User: The target is a secretion system C-terminal sorting domain-containing protein from Chryseobacterium.

Target sequence: MNKKLSICAVVLGIQISAQCNSLTLPYTEDFESVTTPALPACTTIQNAGTGSNWVTRQGAFTGIDSKALTYRYDSSNDANAWFFTPGLNLTGGVEYKLTYTYSGSGFEEKLKIAYGTSNSSTSMTNQLADYPDIIDEEAHTESVTFTPSATGVYYMGFNCYSVADQFFLQVDDINVIASQLSTSEVMNRNNAVKIYPNPFVDMIHINKVEDVRSVSVTDISGKLLKTVDKPSTELYLKELGPGLYMLKLEMKDGSQKVIKIIKN

Starting nanobody, numbered sequentially along the chain: EVQLVESGGGLVQPGRSLTLSCAASGFTGPPDYMGWYRQAPGKQRELVAAISSRNASYADSVKGRFTISRDNAKNSIYLQMNSLRPEDTALYYCAAFRFPDDKFYWGQGTQVTVSS

Predicted structure:
């Protein structure tokens, strides 16, 4: 009896909604895999105004010459069009880097970038960048960093808000990765806190541990794995699997250091 | 077949004016965008001025000196170039775009030379 209901539910569940699971980084979208004007799978748009929407289009008339996310002007209505990435799994307290390329077409275009917890304009409360005067036709590749306050699923949003009767605005080569805040393994300061070995097997040494208030360890998805207040010179991490992790040191002077660590 | 024909180029002294014209023919309806681009020897082509349905845009180097205008009935644009400088010397191209054609059209160019 119950098995028949399970079979029916499975059959009925397949047909309508493609499941868009949140993604683990890195996220890259170069728009080359789509057939224009379609958007990539699991991306979304929202028209929060009365103008046009984002589509994909072959590059031309801007500094971008490949397929790109494109806002085509409306002769009468201002833009307020949003494009959202798929949901991205991010860890609170970890710094991430969003990279993108944008270009106008010689008119005046306006682009705003934000992130939030849903694919909706009203959730885009964390502004990352604002380009209110895109007046050239050159491609500009930019990076911004951000640190979400809580672990969860986040969406990057790209908002064209050009006034009516401009031309094209294009966005391409979107990339999100965990930022590498730490400098190279060579620290420039003689008295800087150092972590070794890196890579490590089971344990990391912390020199100058007396300057450290607390240590936390996260994975690259941002999941908090361990917190140690008042650490000793030895930090034991045997319970972690091999892989890449982020070590965050909260210093007693109020500063913070984030170091990439590699477990073998 | 679509054609864009520029005219009005020539040799002029610094501080003088020229008017460029571009006549578009062969379109089944008015272009959505028309503009002027220029290319000096050894340099990349750059936008000078463009016009959509009613709005105009200008490169910073020409703002206040150049004015683009459009006659939709004739499918033509004009570039009034005042206070010409030697750095305005270039081959000036007319360009047009039409959404139904999804294609950018270029003229052959008209030479402007500003020299004493």
């Amino acid at each position: 009896m119950n098995k028949k209901l399970s079979i029916c539910a499975v059959v009925l569940g397949i047909q309508i909604s493609a499941q868009c699971n949140s993604l683990t980084l890195p996220y890259t979208e170069d728009f080359e895999s789509v057939t224009t004007p379609a958007l990539p799978a699991c991306t979304t748009i929202q028209n929060a105004g009365t103008g046009s929407n984002w589509v994909t289009r072959q590059g031309a008339f801007t500094g971008i010459d490949s397929k790109a996310l494109t806002y085509r002007y409306d002769s009468s209505n201002d833009a307020n069009a949003w494009f959202f990435t798929p949901g991205l799994n991010l860890t609170g307290g970890v710094e991430y880097k969003l990279t993108y390329t944008y270009s106008g077409s010689g008119f005046e275009e306006k682009l705003k970038i934000a992130y939030g917890t849903s694919n909706s304009s009203t959730s885009m409360t964390n502004q990352l960048a604002d380009y209110p005067d895109i007046i050239d036709e050159e491609a500009h590749t930019e990076s911004v960093t951000f640190t979400p306050s809580a672990t969860g699923v986040y969406y990057m949003g790209f908002n064209c808000y050009s006034v009516a009767d401009q031309f094209f605005l294009q966005v391409d080569d979107i990339n999100v990765i965990a930022s590498q805040l730490s400098t190279s393994e060579v620290m420039n300061r003689n008295n800087a806190v150092k972590i070794y070995p890196n890579p490590f097997v089971d344990m990391i040494h912390i020199n100058k541990v007396e300057d450290v208030r607390s240590v936390s360890v996260t994975d690259i998805s941002g999941k908090l794995l361990k917190t140690v207040d008042k650490p000793s010179t030895e930090l034991y991490l045997k319970e972690l699997g091999p892989g890449l992790y982020m070590l965050k040191l909260e210093m007693k002077d109020g500063s913070q250091k984030v170091i990439k660590i590699i477990k073998n | 077949e679509v054609q864009l024909v520029e005219s009005g180029g020539g040799l002029v002294q610094p501080g003088r004016s020229l008017t460029l014209s571009c006549a578009a023919s062969g379109f089944t309806g008015p272009p959505d965008y028309m503009g002027w681009y220029r290319q000096a020897p050894g340099k990349q082509r750059e936008l000078v001025a463009a016009i959509s349905s009613r709005n105009a845009s200008y490169a910073d180097s020409v703002k206040g000196r150049f004015t683009i205008s459009r006659d939709n009935a004739k499918n033509s644009i004009y570039l009034q170039m005042n206070s010409l400088r030697p750095e305005d010397t270039a081959l000036y191209y007319c360009a047009a775009f039409r959404f139904p054609d999804d294609k950018f059209y270029w003229g052959q160019g008209t030479q402007v030379t500003v020299s004493s």

All structures and effects discussed here are computed predictions rather than measurements.

In the first round, is the S52D/F99L variant likely to gain or lose affinity?

Reply: It is predicted to lose affinity. In the parent sequence, CDR2 residue S52 rests against target Y73 and F107 and hydrogen-bonds to target D165, while F99 in CDR3 lies against target R72, Y73 and F168. The variant cannot be placed reliably. An aspartate beside target D165 may be repelled, though the smaller L99 could also cost packing.

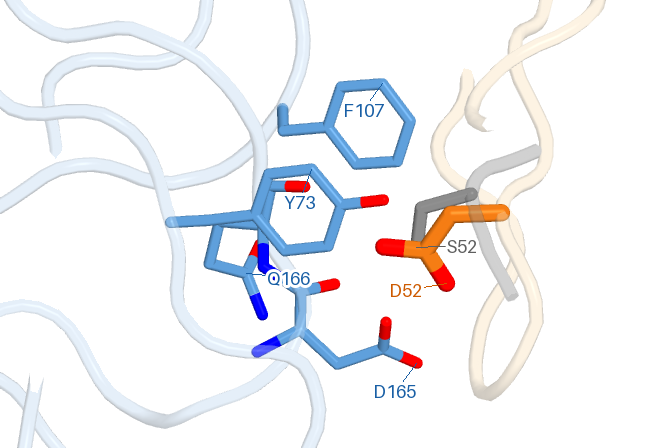
S52D overlaid on the parent pose near target Y73, F107 and D165, with the old side chain gray, the new one orange and target residues blue. Each close-up shows one of several predicted models, with close polar atoms joined by dashes; the discussion ignores those that don't recur across predictions.

User: True or false: relative to the parent sequence, R54P/D102G would favor binding.

Reply: False; it is expected to disfavor binding. Binder R54 makes a backbone hydrogen bond to target D165, and binder D102 forms a salt bridge with target R57. The variant's placement is uncertain, but proline could distort CDR2, and glycine has no charge to sustain the bridge.

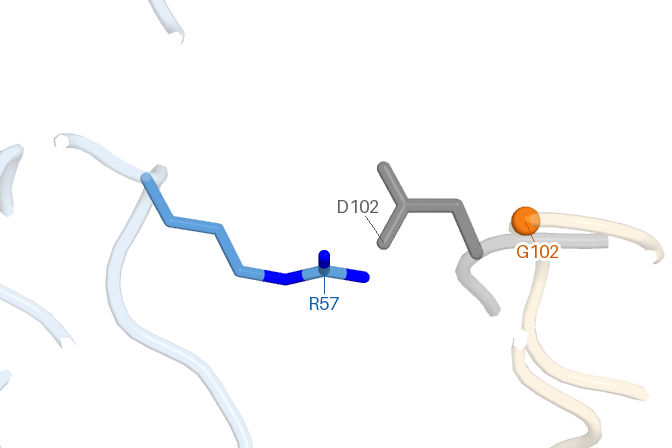
D102G beside target R57.

User: Is A50Y/S57E likely to hurt the interaction?

Reply: Yes, the prediction is that it does. Binder A50 and S57, both in CDR2, sit against target F107, and the serine hydrogen-bonds to the backbone of target G106. No dependable pose emerges with the mutations. Small residues may be what lets this surface approach closely, leaving little room for tyrosine or glutamate.

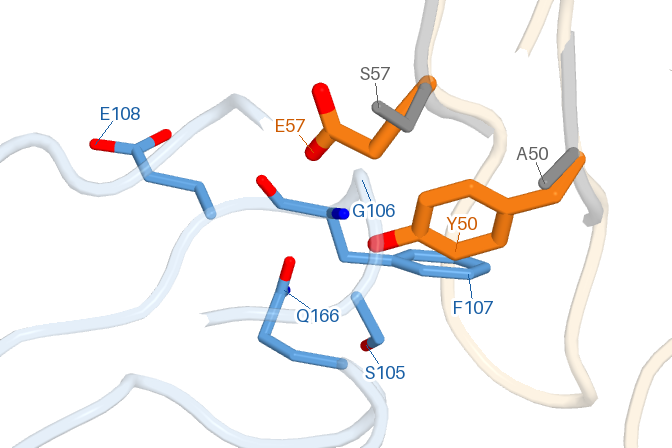
A50Y/S57E superimposed on the parent pose, near target G106, F107 and E108.

User: Does D32E/N55K show enhanced affinity over the parent sequence?

Reply: No, its predicted affinity is diminished. D32 in CDR1 makes a backbone hydrogen bond to target Y73, while N55 in CDR2 nestles against target D165 and hydrogen-bonds to it. Lysine might seem a natural partner for that aspartate, but the variant has no clear pose. The short amide's geometry may matter more than charge, although D32E could contribute.

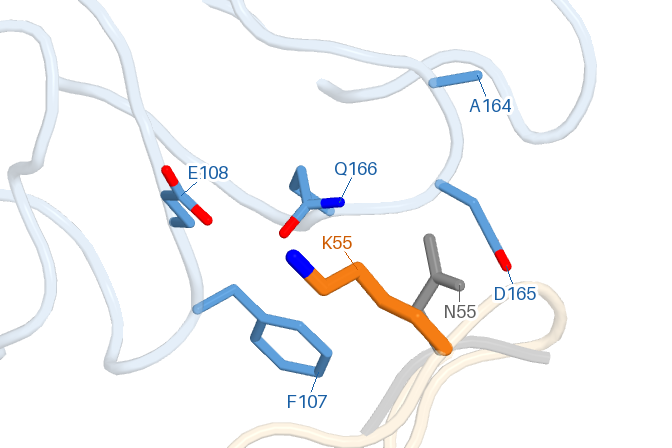
N55K laid onto the parent pose, near target F107, D165 and Q166.

User: Would R54G/N55S be preferred over the parent sequence for engaging the target?

Reply: No, the parent sequence is predicted to bind better. Both original CDR2 residues hydrogen-bond to target D165 through their backbones. Such bonds can survive a mutation in principle, yet this variant finds no convincing placement. Glycine and serine may hold the loop less firmly in the required shape.

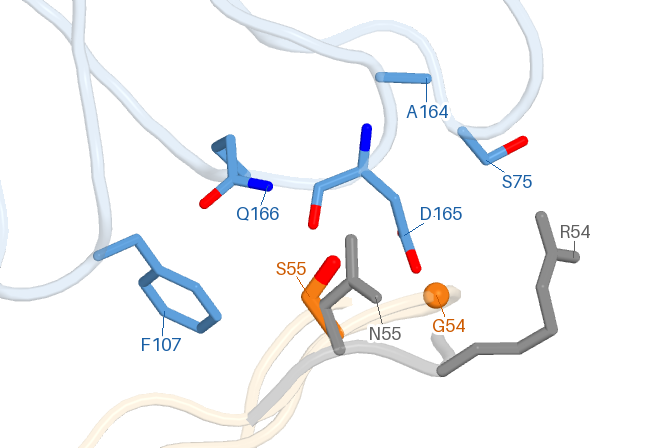
R54G/N55S overlaid on the parent pose, near target F107, D165 and Q166.

User: Assess whether D32V/Y33W is likely to gain or lose affinity.

Reply: Likely neither; predicted affinity holds. In CDR1, V32 keeps the backbone hydrogen bond to target Y73 and adds packing against it. W33 retains the tyrosine's contact with target F167 but trades target F107 for F61. This suggests that the charge at binder position 32 is dispensable and that another aromatic can serve at 33. With no advantage, the pair is not carried forward.

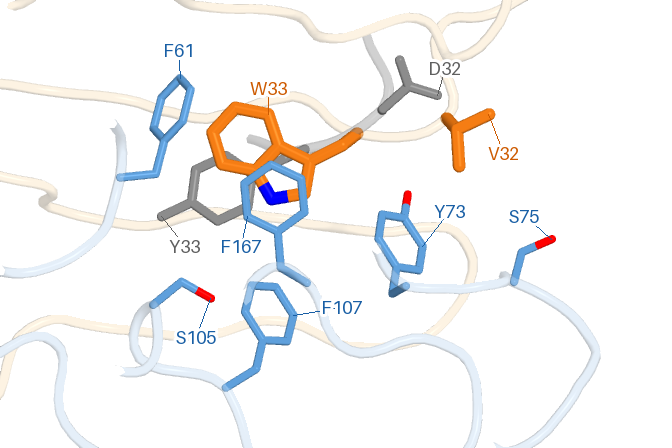
D32V/Y33W among target F61, Y73, F107 and F167.

User: True or false: Y33F/F97V would favor binding relative to the parent sequence.

Reply: False; modelled binding is about the same, so the parent sequence stays. Binder F33 also keeps target F167 and exchanges F107 for F61. In CDR3, F97 touches target F61, F167 and F168, whereas valine reaches only F61. Binder D102 gains packing against target R57, which may help offset the loss.

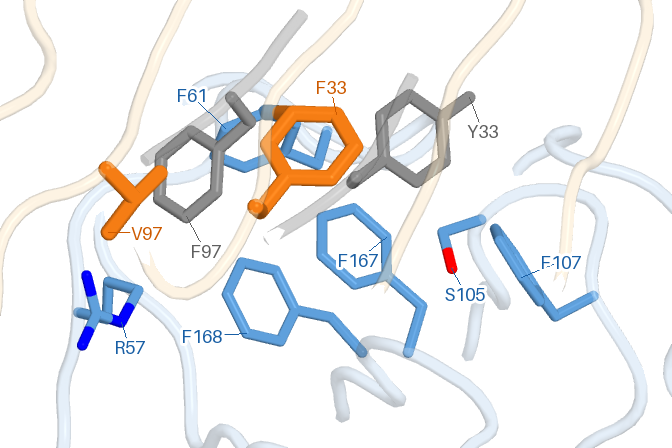
Y33F/F97V with target R57, F61, F107, F167 and F168.

User: Is S53D/S57D likely to harm the interaction?

Reply: Yes, it is expected to weaken it. Binder S53 hydrogen-bonds to target D165 through both backbone and side chain, and binder S57 meets target G106 and F107. The variant's contacts cannot be assigned. Both mutations replace a hydroxyl donor with a negative charge, which plausibly sits badly here, especially next to target D165.

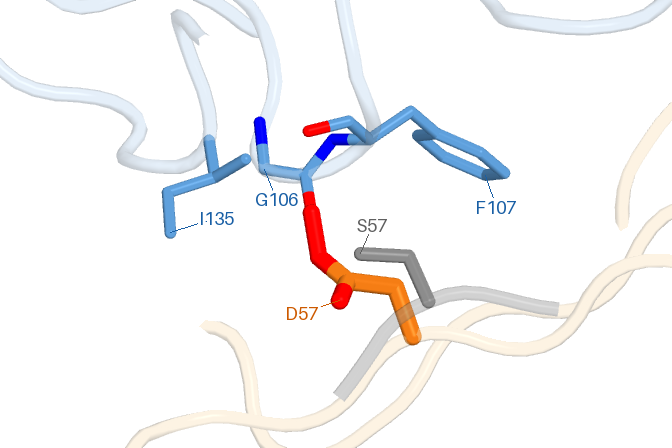
Binder mutation S57D near target G106, F107 and I135.

User: Does S53D/D102N enhance affinity over the parent sequence?

Reply: No, computed affinity falls, and no trustworthy pose results. Binder position 53 again brings an acid to where serine bonds with target D165. At binder position 102, asparagine has roughly the shape of aspartate but lacks the charge that pairs with target R57. Either change could be responsible.

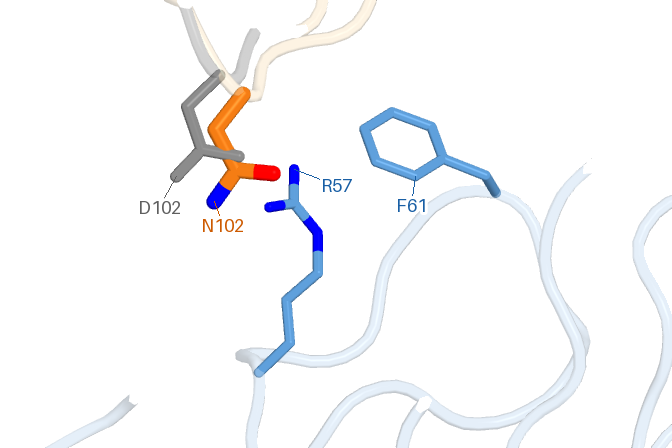
D102N superimposed on the parent pose, with target R57 and F61.

User: Is I51Y/D102N likely to gain or lose affinity?

Reply: It is predicted to lose affinity. I51 in CDR2 only grazes target F107, and the variant has no reliable placement, so contacts say little about the tyrosine. Removing the charge opposite target R57 is a plausible cause, though this round does not isolate it.

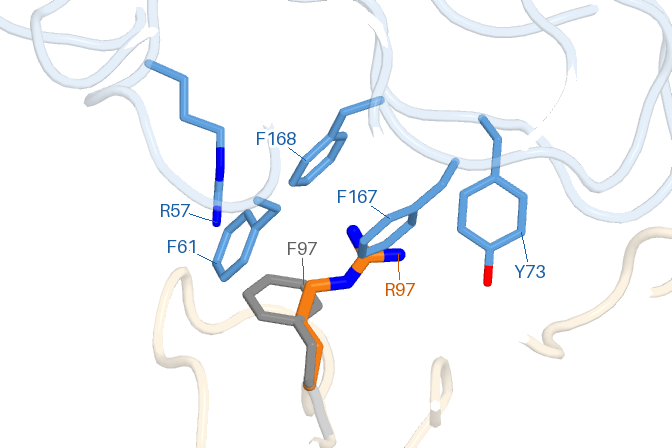
F97R overlaid on the parent pose, among target R57, F61, F167 and F168.

User: How would N55P/F97R compare with the parent sequence for engaging the target?

Reply: The parent sequence is predicted to bind better. This round comes just before I51Y/D102N in the series, and both are compared with the unchanged starting design. Proline removes the amide of binder N55 and constrains the backbone that meets target D165. Arginine puts a positive charge where binder F97 lies among target F61, F167 and F168, probably a poorer match than the nonpolar valine. The variant's pose is unresolved, so neither mutation can be singled out.

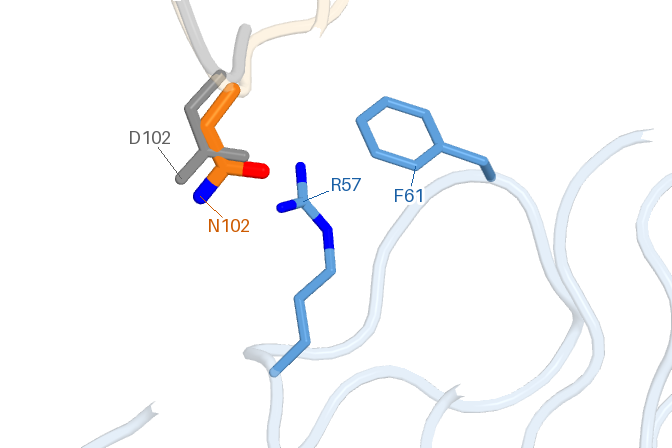
D102N from the I51Y/D102N variant, laid onto the parent pose near target R57 and F61.

User: True or false: relative to the parent sequence, S57D/F104Y would favor binding.

Reply: False; it is predicted to disfavor binding, and the variant cannot be positioned with confidence. F104 in CDR3 leans on target F61, and tyrosine adds a hydroxyl to that ring. Every variant with an acid at binder position 57 has fared worse, hinting that serine better suits target G106 and F107. The tyrosine's own effect is unknown.

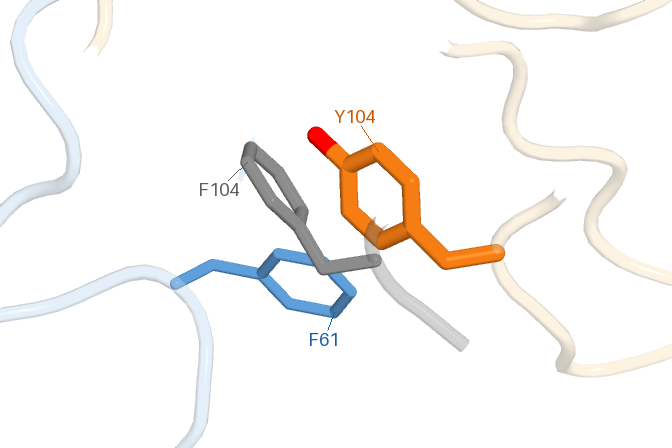
F104Y beside target F61.

User: Is S52I/A56T likely to hurt the interaction?

Reply: No, it is predicted to help, and this variant becomes the parent sequence. Binder I52 gives up the serine's hydrogen bonds to target D165, but packs against target D165 and Q166 as well as Y73 and F107. Binder R54 gains a salt bridge with target D165. Binder T56 just brushes target F107, where alanine has no steady contact. Fuller nonpolar packing at position 52 is a reasonable explanation, although the mutations arrive together.

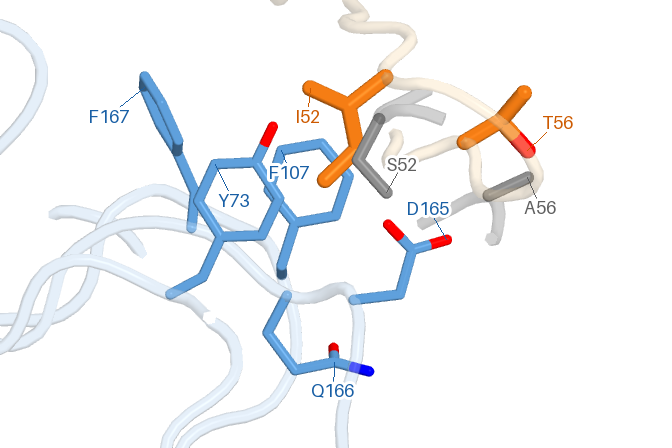
S52I/A56T with target Y73, F107, D165 and Q166.

User: Does I52E/N55Y show enhanced affinity over this new parent sequence?

Reply: No, predicted affinity is greatly diminished, with no credible pose. Glutamate replaces the isoleucine's nonpolar surface with an acid near target D165, echoing S52D. In this parent sequence, binder N55 touches target F107 and hydrogen-bonds to target Q166 and the D165 backbone, an arrangement that a bulky tyrosine probably cannot reproduce.

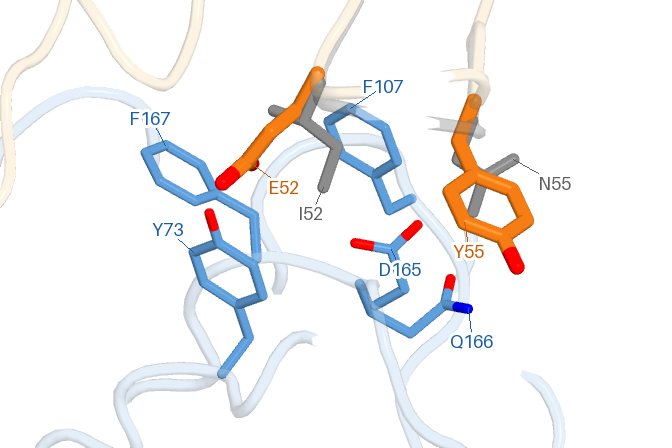
I52E/N55Y overlaid on the parent pose, near target Y73, F107, D165 and Q166.

User: Would I52L/F104P be preferred over the parent sequence?

Reply: Yes, it is predicted to bind far better, and both mutations are carried forward. Binder L52 keeps target F107, D165 and Q166 and reaches F167 in place of Y73. Binder P104 stays against target A60 and F61, dropping the phenylalanine's contacts with F167 and F168.

Elsewhere, binder D32 gains a hydrogen bond and packing with target Y73, binder F97 gains contact with target F61, and binder R54 loses its backbone hydrogen bond to target D165. Leucine's branching may fit better, and proline may steady CDR3, but their contributions cannot be separated.

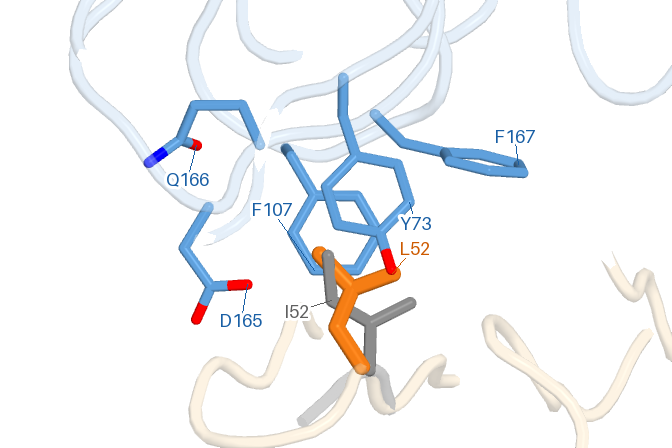
I52L among target Y73, F107, D165, Q166 and F167.

User: Assess whether T56S/D102F is likely to gain or lose affinity.

Reply: It is expected to lose affinity. Binder position 56 only skims target F107 with either side chain. Binder F102 lies against target R57 but cannot form the salt bridge. Binder L52 picks up contact with target Y73, while binder D32 loses its hydrogen bond and packing there. As in the other rounds that replace D102, the missing charge may be the cost.

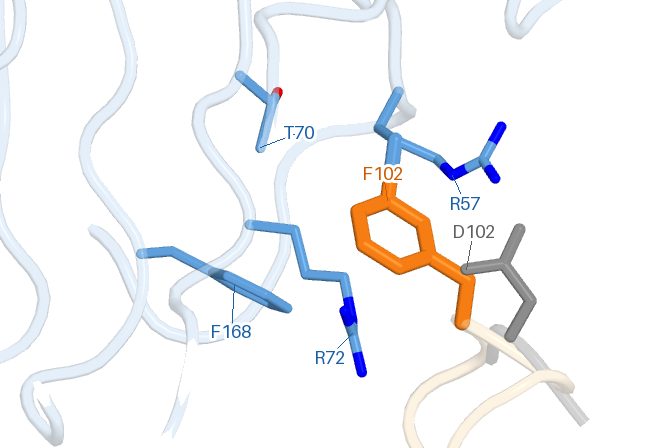
D102F near target R57, T70, R72 and F168.

User: Which design is best overall, and what does this target want from a binder?

Reply: The best carries S52L/A56T/F104P relative to the start. It is predicted to bind far better than the starting nanobody, with moderate confidence in the modelled interface.

Final sequence: EVQLVESGGGLVQPGRSLTLSCAASGFTGPPDYMGWYRQAPGKQRELVAAILSRNTSYADSVKGRFTISRDNAKNSIYLQMNSLRPEDTALYYCAAFRFPDDKPYWGQGTQVTVSS

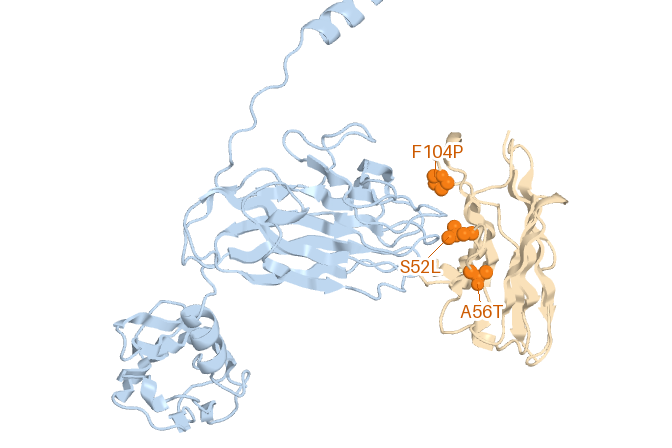
The whole final complex, with the target pale blue, the binder pale orange and side chains that differ from the start as orange spheres.

The predictions favor nonpolar cover for the target's aromatic loop residues, supported by a few polar contacts. Because mutations come in pairs, each positional preference is an inference. In CDR2, they favor an aliphatic residue at 52, leucine in the best design, against target F107, D165, Q166 and F167. They also favor keeping binder N55 for hydrogen bonds to target D165, and the small binder residues A50 and S57 beside target F107.

Around target F61 and F167, the binder does well with an aromatic at 33 and a nonpolar residue at 97, with some latitude at both. The best design also sets P104 against target A60 and F61, and keeps D102 for the salt bridge with target R57.

The predictions argue against acids at binder positions 52, 53 and 57, a bulky residue at 50, arginine at 97, proline or glycine at 54, and replacing N55 or D102.